Designing a minibinder against a DUF3630 protein

The target was a DUF3630 domain-containing protein from Idiomarinaceae.

Target sequence: MADTTIVLNHLPNDEAELDDWASEIVNAIGASVRETEVAADQYCWRLSINHQHWLLNYSAICESAWLQPLESSPAEVVEKLRCKGYLG

Starting binder sequence: SKRKLKFLNITEIKNKKKGGPNLVTVNYAYVDDDDDDDPPVYGQLTVAKNKDEIKVFIFRDEGFLKELTKEDAEKILSMSKDEIKRFLFGN

A model of the two together, with the target as the first chain:
Amino acid sequence: MADTTIVLNHLPNDEAELDDWASEIVNAIGASVRETEVAADQYCWRLSINHQHWLLNYSAICESAWLQPLESSPAEVVEKLRCKGYLG
Amino acid sequence: SKRKLKFLNITEIKNKKKGGPNLVTVNYAYVDDDDDDDPPVYGQLTVAKNKDEIKVFIFRDEGFLKELTKEDAEKILSMSKDEIKRFLFGN
Repeated sequence: MADTTIVLNHLPNDEAELDDWASEIVNAIGASVRETEVAADQYCWRLSINHQHWLLNYSAICESAWLQPLESSPAEVVEKLRCKGYLG
Repeated sequence: SKRKLKFLNITEIKNKKKGGPNLVTVNYAYVDDDDDDDPPVYGQLTVAKNKDEIKVFIFRDEGFLKELTKEDAEKILSMSKDEIKRFLFGN
């Protein structure tokens, strides 16, 4: 199983809640936000977790949110998300 | 020396519900092979489809990806990860 993408089960209610939604996830996994990018309905936060880079993504068009490592080592992040109820 | 474009990964999120949205996200970076102190510059291409609309979103494209047609975007949504990598990066 090489798929390291983590699909999240909690989405922002609307774009006004987006910053709060992202902050809750960032805090839950102990990450620091390094960059934020917005292109129309696509939002991306580049995060740093224990010197590793991750992306938090939200697509308003596709009503989907996911985390993915840019490098490797997803296990600790997966456990933190599970404990907070972000995974199904 | 020039920075090199490096493929990182592809994420597919395919809604199994009929008519639900599908997307493909391709992550890449510009890296300098000679300077470990410079952090990579990360970029992302997303092709997203919802109903009859297909949209392409690109973060930090400094001209390395040609403009994709709607036909190219539809093909990307049906390709495997290996096919997408070859289509976009020639590898």

All structures, and all verdicts on whether binding rose, fell or held, were computed rather than measured.

Trial 1 took the starting design as the reference and changed binder Thr11 to Ile and Arg60 to Tyr. Thr11, in strand 1, had hydrogen-bonded to target Thr5 and Gln68, while Arg60, in a loop, had formed salt bridges with target Glu35 and Glu37. Predicted affinity was far lower. The binder could not be placed reliably, so there were no new contacts to interpret, and neither edit could be blamed alone.

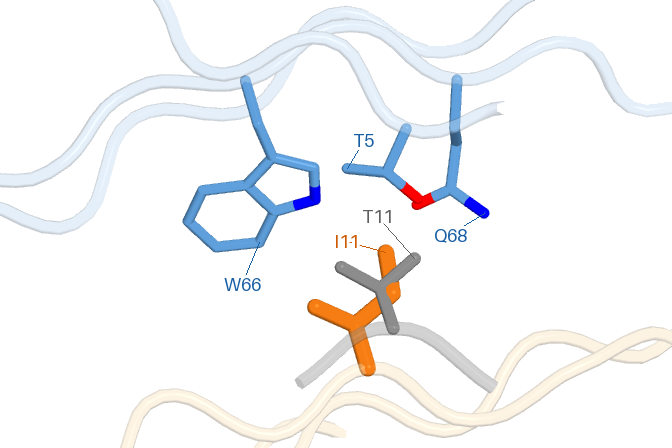
Binder Thr11 to Ile near target Thr5, Trp66 and Gln68, with the old side chain gray, the new one orange and target residues blue. In every panel, a dashed line is a polar contact in that particular model; the text goes by what most predictions agree on, which may be fewer bonds.

Trial 2 changed binder Ala48 to Ile in strand 3, where alanine had only grazed target Cys62. The design was predicted to bind better and became the reference. Isoleucine reached target Gln42, Ile61 and Cys62. The larger nonpolar side chain probably filled spare room, outweighing hydrogen bonds lost from binder Asn27 and Asn50.

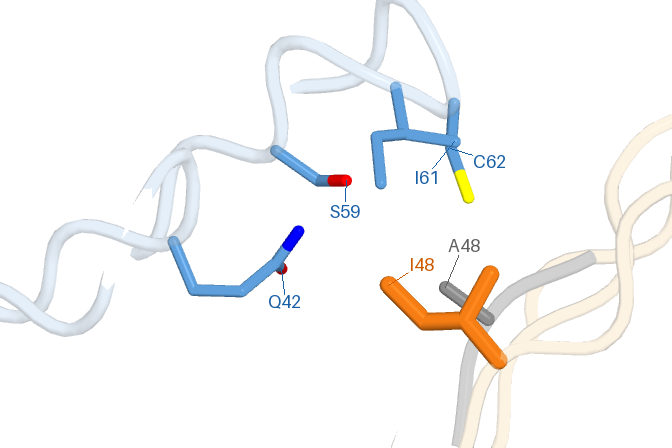
Binder Ala48 to Ile beside target Gln42, Ser59, Ile61 and Cys62.

In trial 3, binder Lys55 in strand 4, which had rested against target Ile61, was changed to Val. Predicted affinity was lower. Valine hardly reached Ile61, suggesting that lysine's long hydrocarbon stem supplied packing that a short side chain could not.

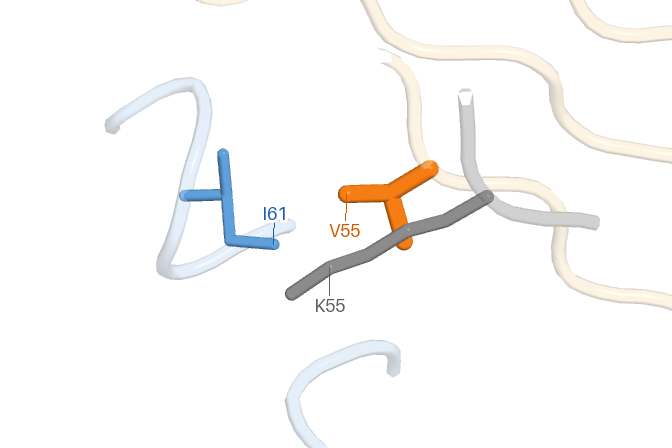
Binder Lys55 to Val beside target Ile61.

Trial 4 changed binder Ile13 to Phe, replacing a strand 1 side chain that had lain against target Trp66. This variant was predicted to bind worse. Phenylalanine met target Ser64 instead, and binder Ile48 lost contact with target Ile61. The rigid ring may have fitted poorly beside the tryptophan.

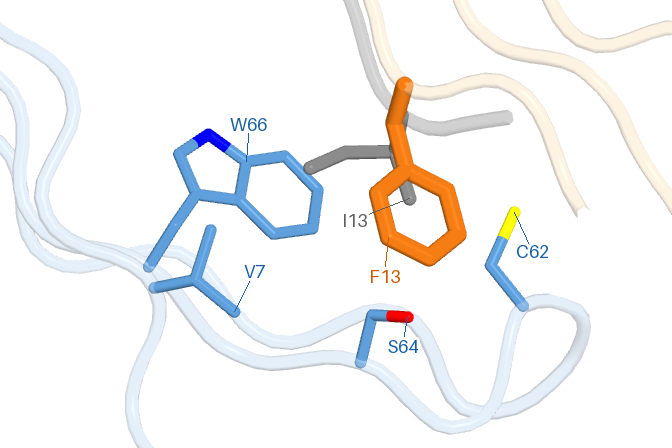
Binder Ile13 to Phe near target Val7, Cys62, Ser64 and Trp66.

Trial 5 changed binder Ile48 to Gln, at the position touching target Gln42, Ile61 and Cys62. The result was lower predicted affinity. Glutamine gave up those contacts for a hydrogen bond to target Asp41. Together with the alanine result, this suggested that the site favored nonpolar bulk.

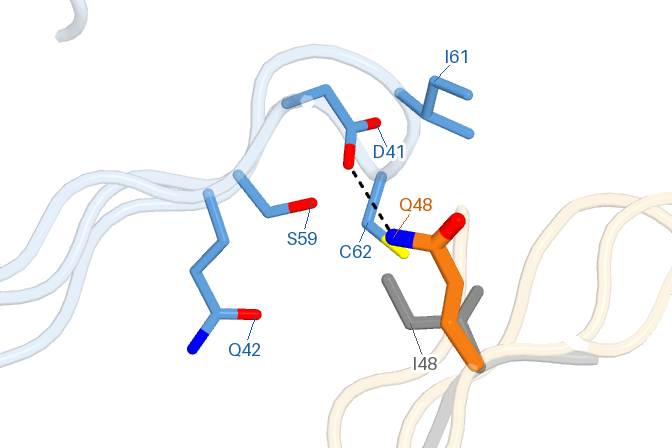
Binder Ile48 to Gln near target Asp41, Gln42, Ser59, Ile61 and Cys62.

Trial 6 changed binder Arg60 to Phe. In the reference, this arginine had formed a salt bridge with target Glu35. Predicted affinity was far higher, and the edit was carried forward. The ring lay against target Glu35, Thr36, Glu37, Cys44 and Arg46, and its backbone hydrogen-bonded to Glu37. Charged side chains have hydrocarbon stems, and covering these was probably worth more than a salt bridge competing with water.

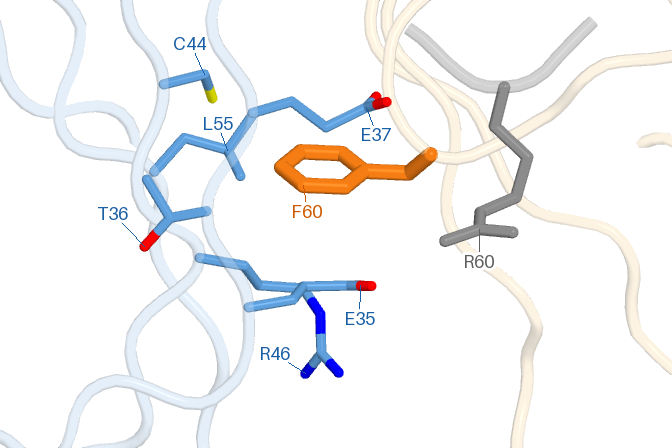
Binder Arg60 to Phe among target Glu35, Thr36, Glu37, Cys44, Arg46 and Leu55.

In trial 7, binder Phe7 in strand 1, which had touched target Met1, was changed to Met. The design was predicted to bind far worse. Methionine found no stable partner, and binder Lys81 and Lys85 lost contacts with target Asp3 and Met1, respectively. In this reference, the ring may have helped hold the target's N-terminus.

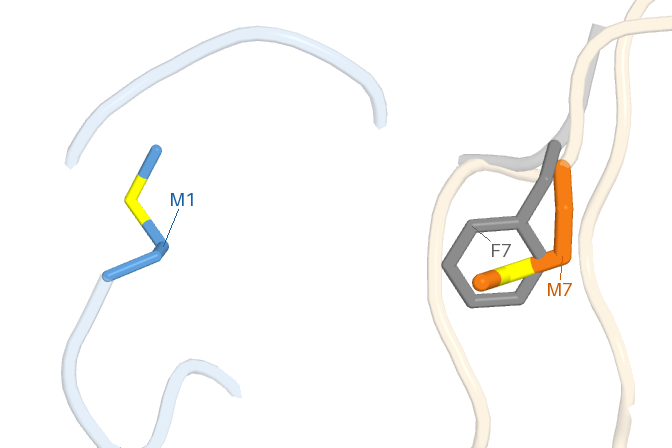
Binder Phe7 to Met near target Met1.

Trial 8 changed binder Tyr42 to Asn in strand 3. Tyrosine had contacted target Arg46, His53 and Leu70 and hydrogen-bonded to Glu71. Predicted affinity fell steeply. Asparagine retained only the Leu70 contact, apparently being too small to span the surface covered by the ring.

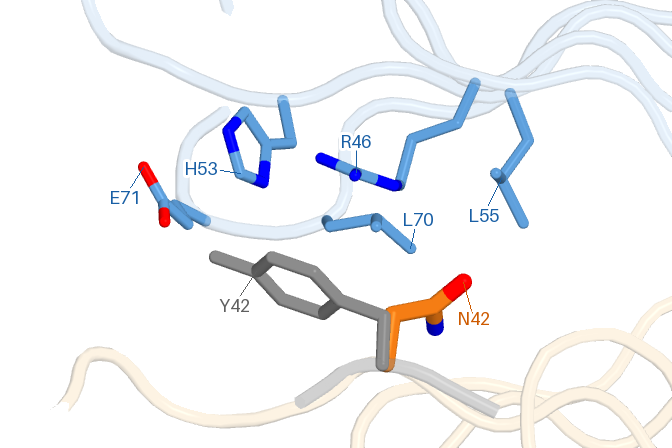
Binder Tyr42 to Asn near target Arg46, His53, Leu55, Leu70 and Glu71.

Trial 9 changed binder Phe59 to Leu and Phe60 to Gly. Phe59, in strand 4, had touched target Glu37, Val38, Ala39, Gln42 and Cys44, next to the patch covered by Phe60. The pair gave far lower predicted affinity. Leucine kept the old contacts and added others, whereas glycine only brushed target Glu37 and Arg46. Losing the ring at position 60 was a plausible cause, although the edits were not separated.

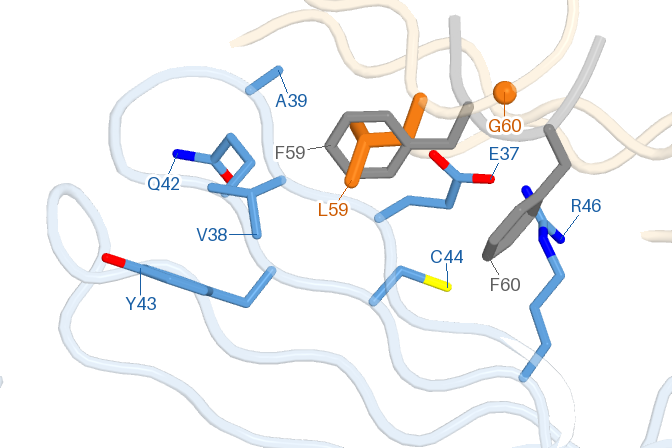
Binder Phe59 to Leu and Phe60 to Gly near target Glu37, Ala39, Gln42, Cys44 and Arg46.

Trial 10 changed binder Phe59 to Tyr, adding a hydroxyl to the ring that sat between target Glu37 and Gln42. This design was predicted to bind much worse. Tyrosine still met target Glu37, Ala39 and Cys44 but lost Val38 and Gln42. The hydroxyl gained no hydrogen bond to the target and probably displaced the ring from a snug site.

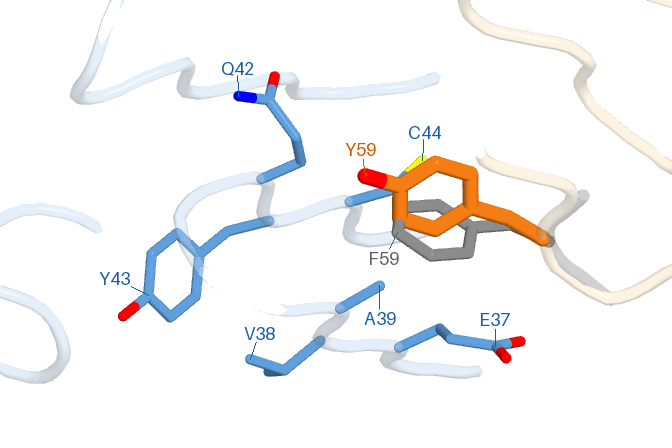
Binder Phe59 to Tyr near target Glu37, Val38, Ala39, Gln42, Tyr43 and Cys44.

Trial 11 changed binder Thr11 to Glu. Threonine had hydrogen-bonded to target Thr5 and Gln68 and touched Trp66. Predicted affinity was lower. Glutamate kept the Thr5 and Trp66 contacts but not the Gln68 bond. Since binder Asn9 and Asn27 gained bonds to Gln68, the cost may instead have come from bringing negative charge to an already acidic target.

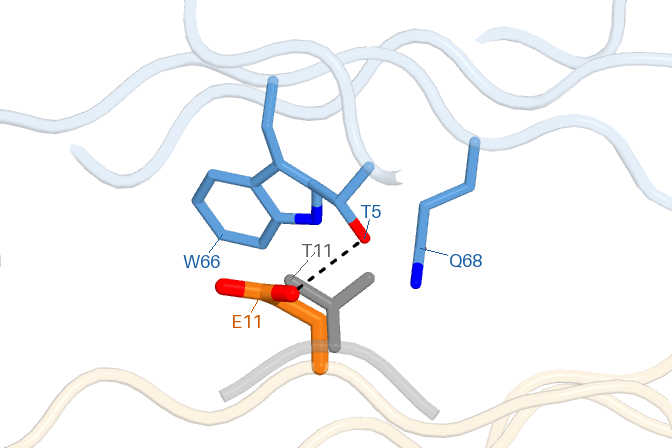
Binder Thr11 to Glu near target Thr5, Trp66 and Gln68.

Trial 12 combined binder Gln44 to Asn with Phe59 to Tyr. Gln44, in strand 3, had hydrogen-bonded to target Asn57, and Phe59 had occupied its site by target Ala39 and Gln42. The combination was predicted to bind far worse. The shorter asparagine lost the bond and touched target Leu55, while tyrosine again lost target Val38 and Gln42. Tyrosine alone had been very costly, so the effect of asparagine remained unclear.

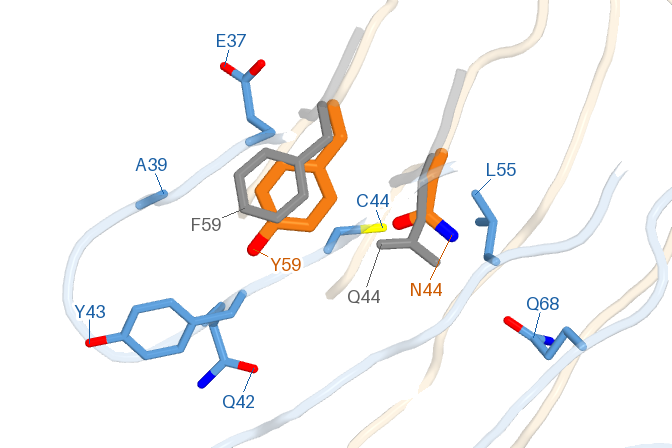
Binder Gln44 to Asn and Phe59 to Tyr near target Glu37, Ala39, Gln42, Cys44 and Leu55.

Trial 13 changed binder Lys6 to Leu and Thr46 to Arg. Lys6, in strand 1, had made no lasting target contact, and Thr46, in strand 3, had scarcely reached target Gln42. Predicted affinity was higher, and both edits entered the reference. Leucine also had no steady partner. Arginine hydrogen-bonded to target Gln42 and Asn57 and to the backbones of Tyr43 and Tyr58, while leaning on Trp66. Binder Phe7 also shifted from target Met1 to Leu70 and Glu71. The arginine network was a likely source of the gain, though neither edit was tested alone.

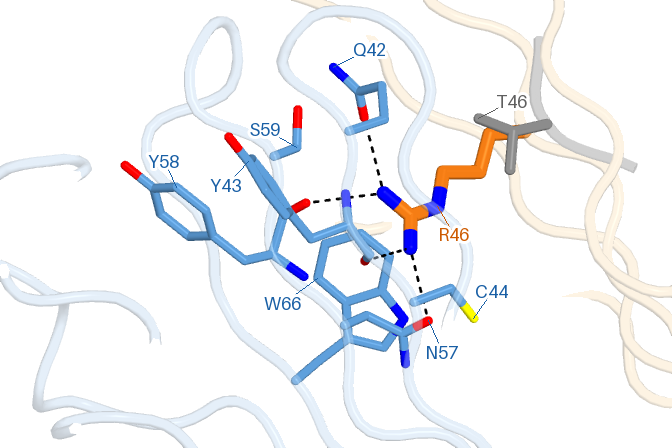
Binder Thr46 to Arg among target Gln42, Tyr43, Asn57, Tyr58 and Trp66.

Trial 14 changed binder Arg46 to Met, at the center of those hydrogen bonds. The variant was predicted to bind worse. Methionine touched target Gln42 and Trp66 but formed none of the bonds. A long, flexible side chain apparently replaced only part of what arginine offered.

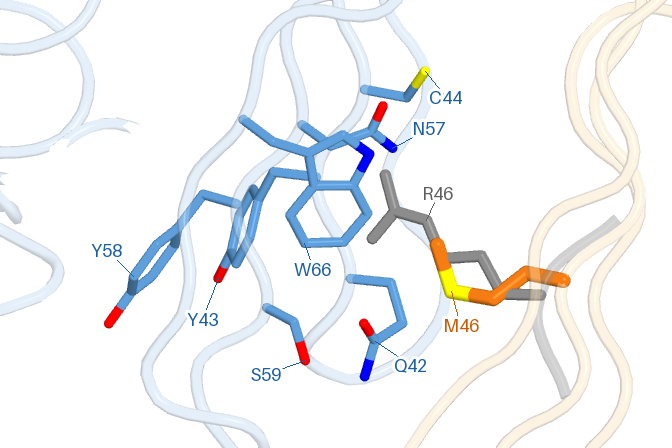
Binder Arg46 to Met near target Gln42, Tyr43, Asn57, Tyr58 and Trp66.

Trial 15 changed binder Phe7 to Leu and Phe59 to Leu. The former ring had touched target Leu70 and Glu71, and the latter Glu37, Ala39, Gln42 and Cys44. Predicted affinity dropped sharply. Leu7 made no persistent contact, and Leu59 kept only target Glu37 and Gln42. Reduced packing at either site could have been responsible.

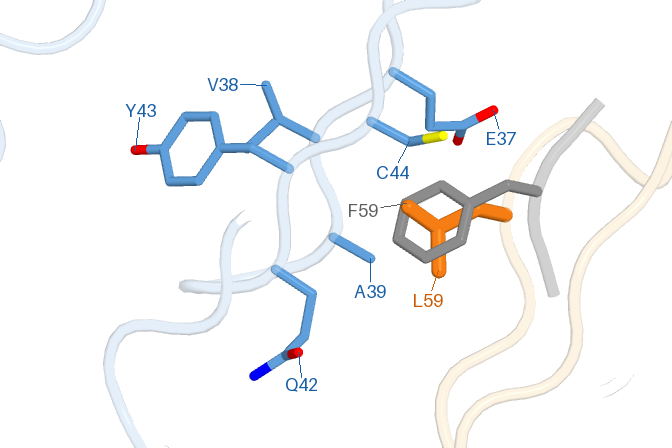
Binder Phe59 to Leu near target Glu37, Ala39, Gln42 and Cys44.

Trial 16 changed binder Thr11 to Ile alone. In this reference, threonine had touched and hydrogen-bonded to target Thr5. Predicted affinity was essentially unchanged, and the reference stood. Isoleucine kept the contact without the bond, suggesting that the hydroxyl was dispensable here. This cast suspicion on Arg60 to Tyr in trial 1, but Thr11 had then also bonded to target Gln68, so the comparison was inconclusive.

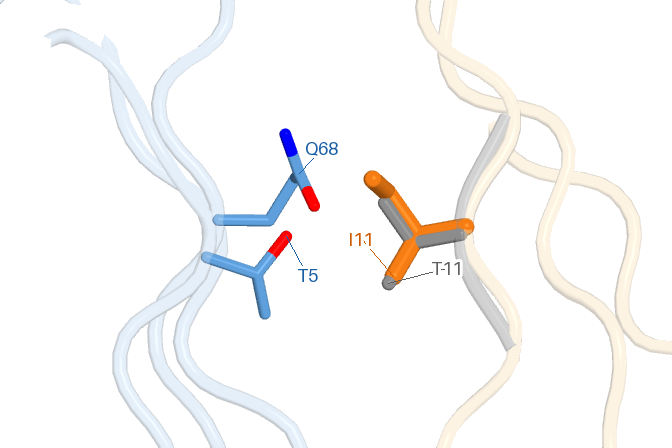
Binder Thr11 to Ile near target Thr5 and Gln68.

In trial 17, binder Arg46, with its bonds to target Gln42, Tyr43, Asn57 and Tyr58, was changed to His. The design was predicted to bind far worse. Histidine merely touched Gln42, losing both the hydrogen bonds and the contact with target Trp66. Its larger penalty compared with methionine suggested that reach mattered as well as polarity.

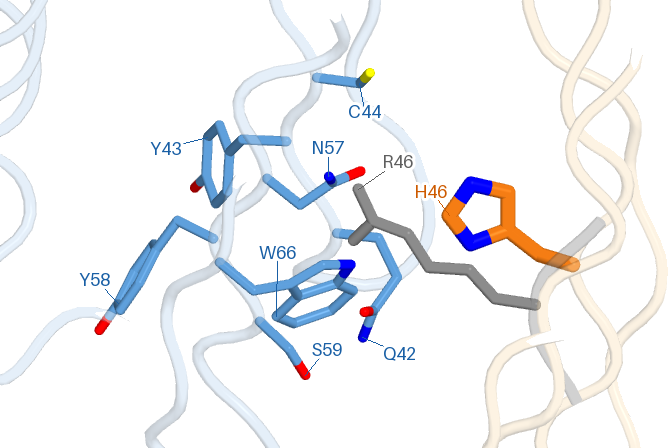
Binder Arg46 to His near target Gln42, Tyr43, Asn57, Tyr58 and Trp66.

Trial 18 changed binder Phe7 to Met again, this time with the ring starting against target Leu70 and Glu71. Predicted affinity stayed about level, and the edit was not kept. Methionine retained Leu70, and binder Tyr42 gained a hydrogen bond to Glu71. Unlike in trial 7, methionine had a nonpolar partner, which may explain why the same edit fared differently.

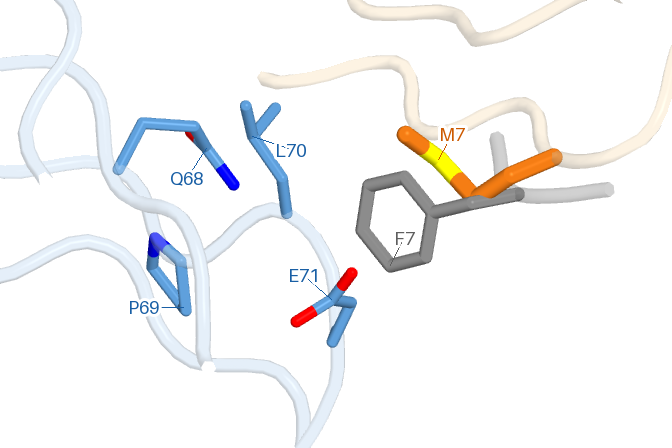
Binder Phe7 to Met near target Gln68, Pro69, Leu70 and Glu71.

Trial 19 changed binder Phe57 to Leu in strand 4, where the ring had contacted target Ala39, Ala40 and Gln42. The variant was predicted to bind about as well, leaving the reference in place. Leucine kept Ala39 and Gln42, and binder Lys55 gained a salt bridge with target Asp41. A smaller nonpolar side chain seemed sufficient.

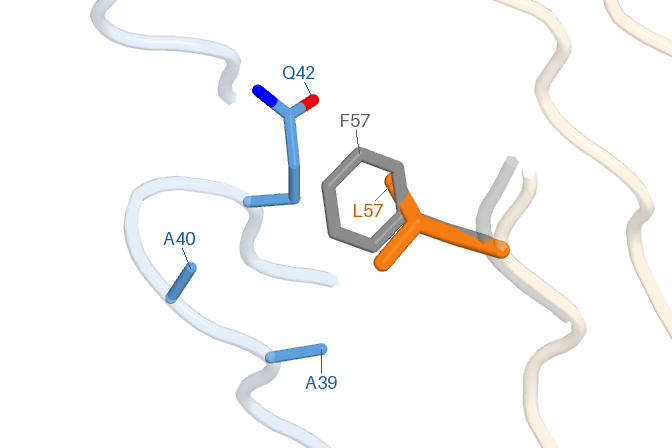
Binder Phe57 to Leu beside target Ala39, Ala40 and Gln42.

The best design overall was that of trial 13, carrying Lys6 to Leu, Thr46 to Arg, Ala48 to Ile and Arg60 to Phe. Its interface was modelled with confidence, and its predicted affinity was far higher than that of the starting design.

Final binder sequence: SKRKLLFLNITEIKNKKKGGPNLVTVNYAYVDDDDDDDPPVYGQLRVIKNKDEIKVFIFFDEGFLKELTKEDAEKILSMSKDEIKRFLFGN

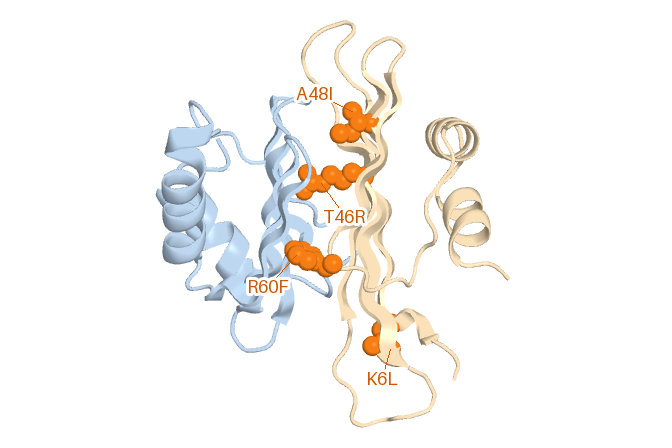
The final complex, with the target pale blue, the binder pale orange and side chains that differ from the start as orange spheres.

The predictions favored a binder that covered the target's strands with well-fitted rings and nonpolar side chains around a polar center. Binder Phe60 covered target Glu35 to Glu37, Cys44 and Arg46; Phe59 fitted by target Ala39, Gln42 and Cys44; and Tyr42 spanned target Arg46, His53 and Leu70. Isoleucine suited binder position 48, against target Ile61 and Cys62, and position 13, against target Trp66. At the center, binder position 46 favored arginine, long enough to hydrogen-bond to target Gln42, Asn57 and nearby backbone.

In the final background, the binder tolerated Met7, Ile11 or Leu57, each tried singly. The predictions argued against an added hydroxyl at binder position 59, a ring at 13, a negative charge at 11, a polar amide at 48, and shorter side chains at 42, 46 or 55. Even beside the target's glutamates, they favored broad packing over a salt bridge.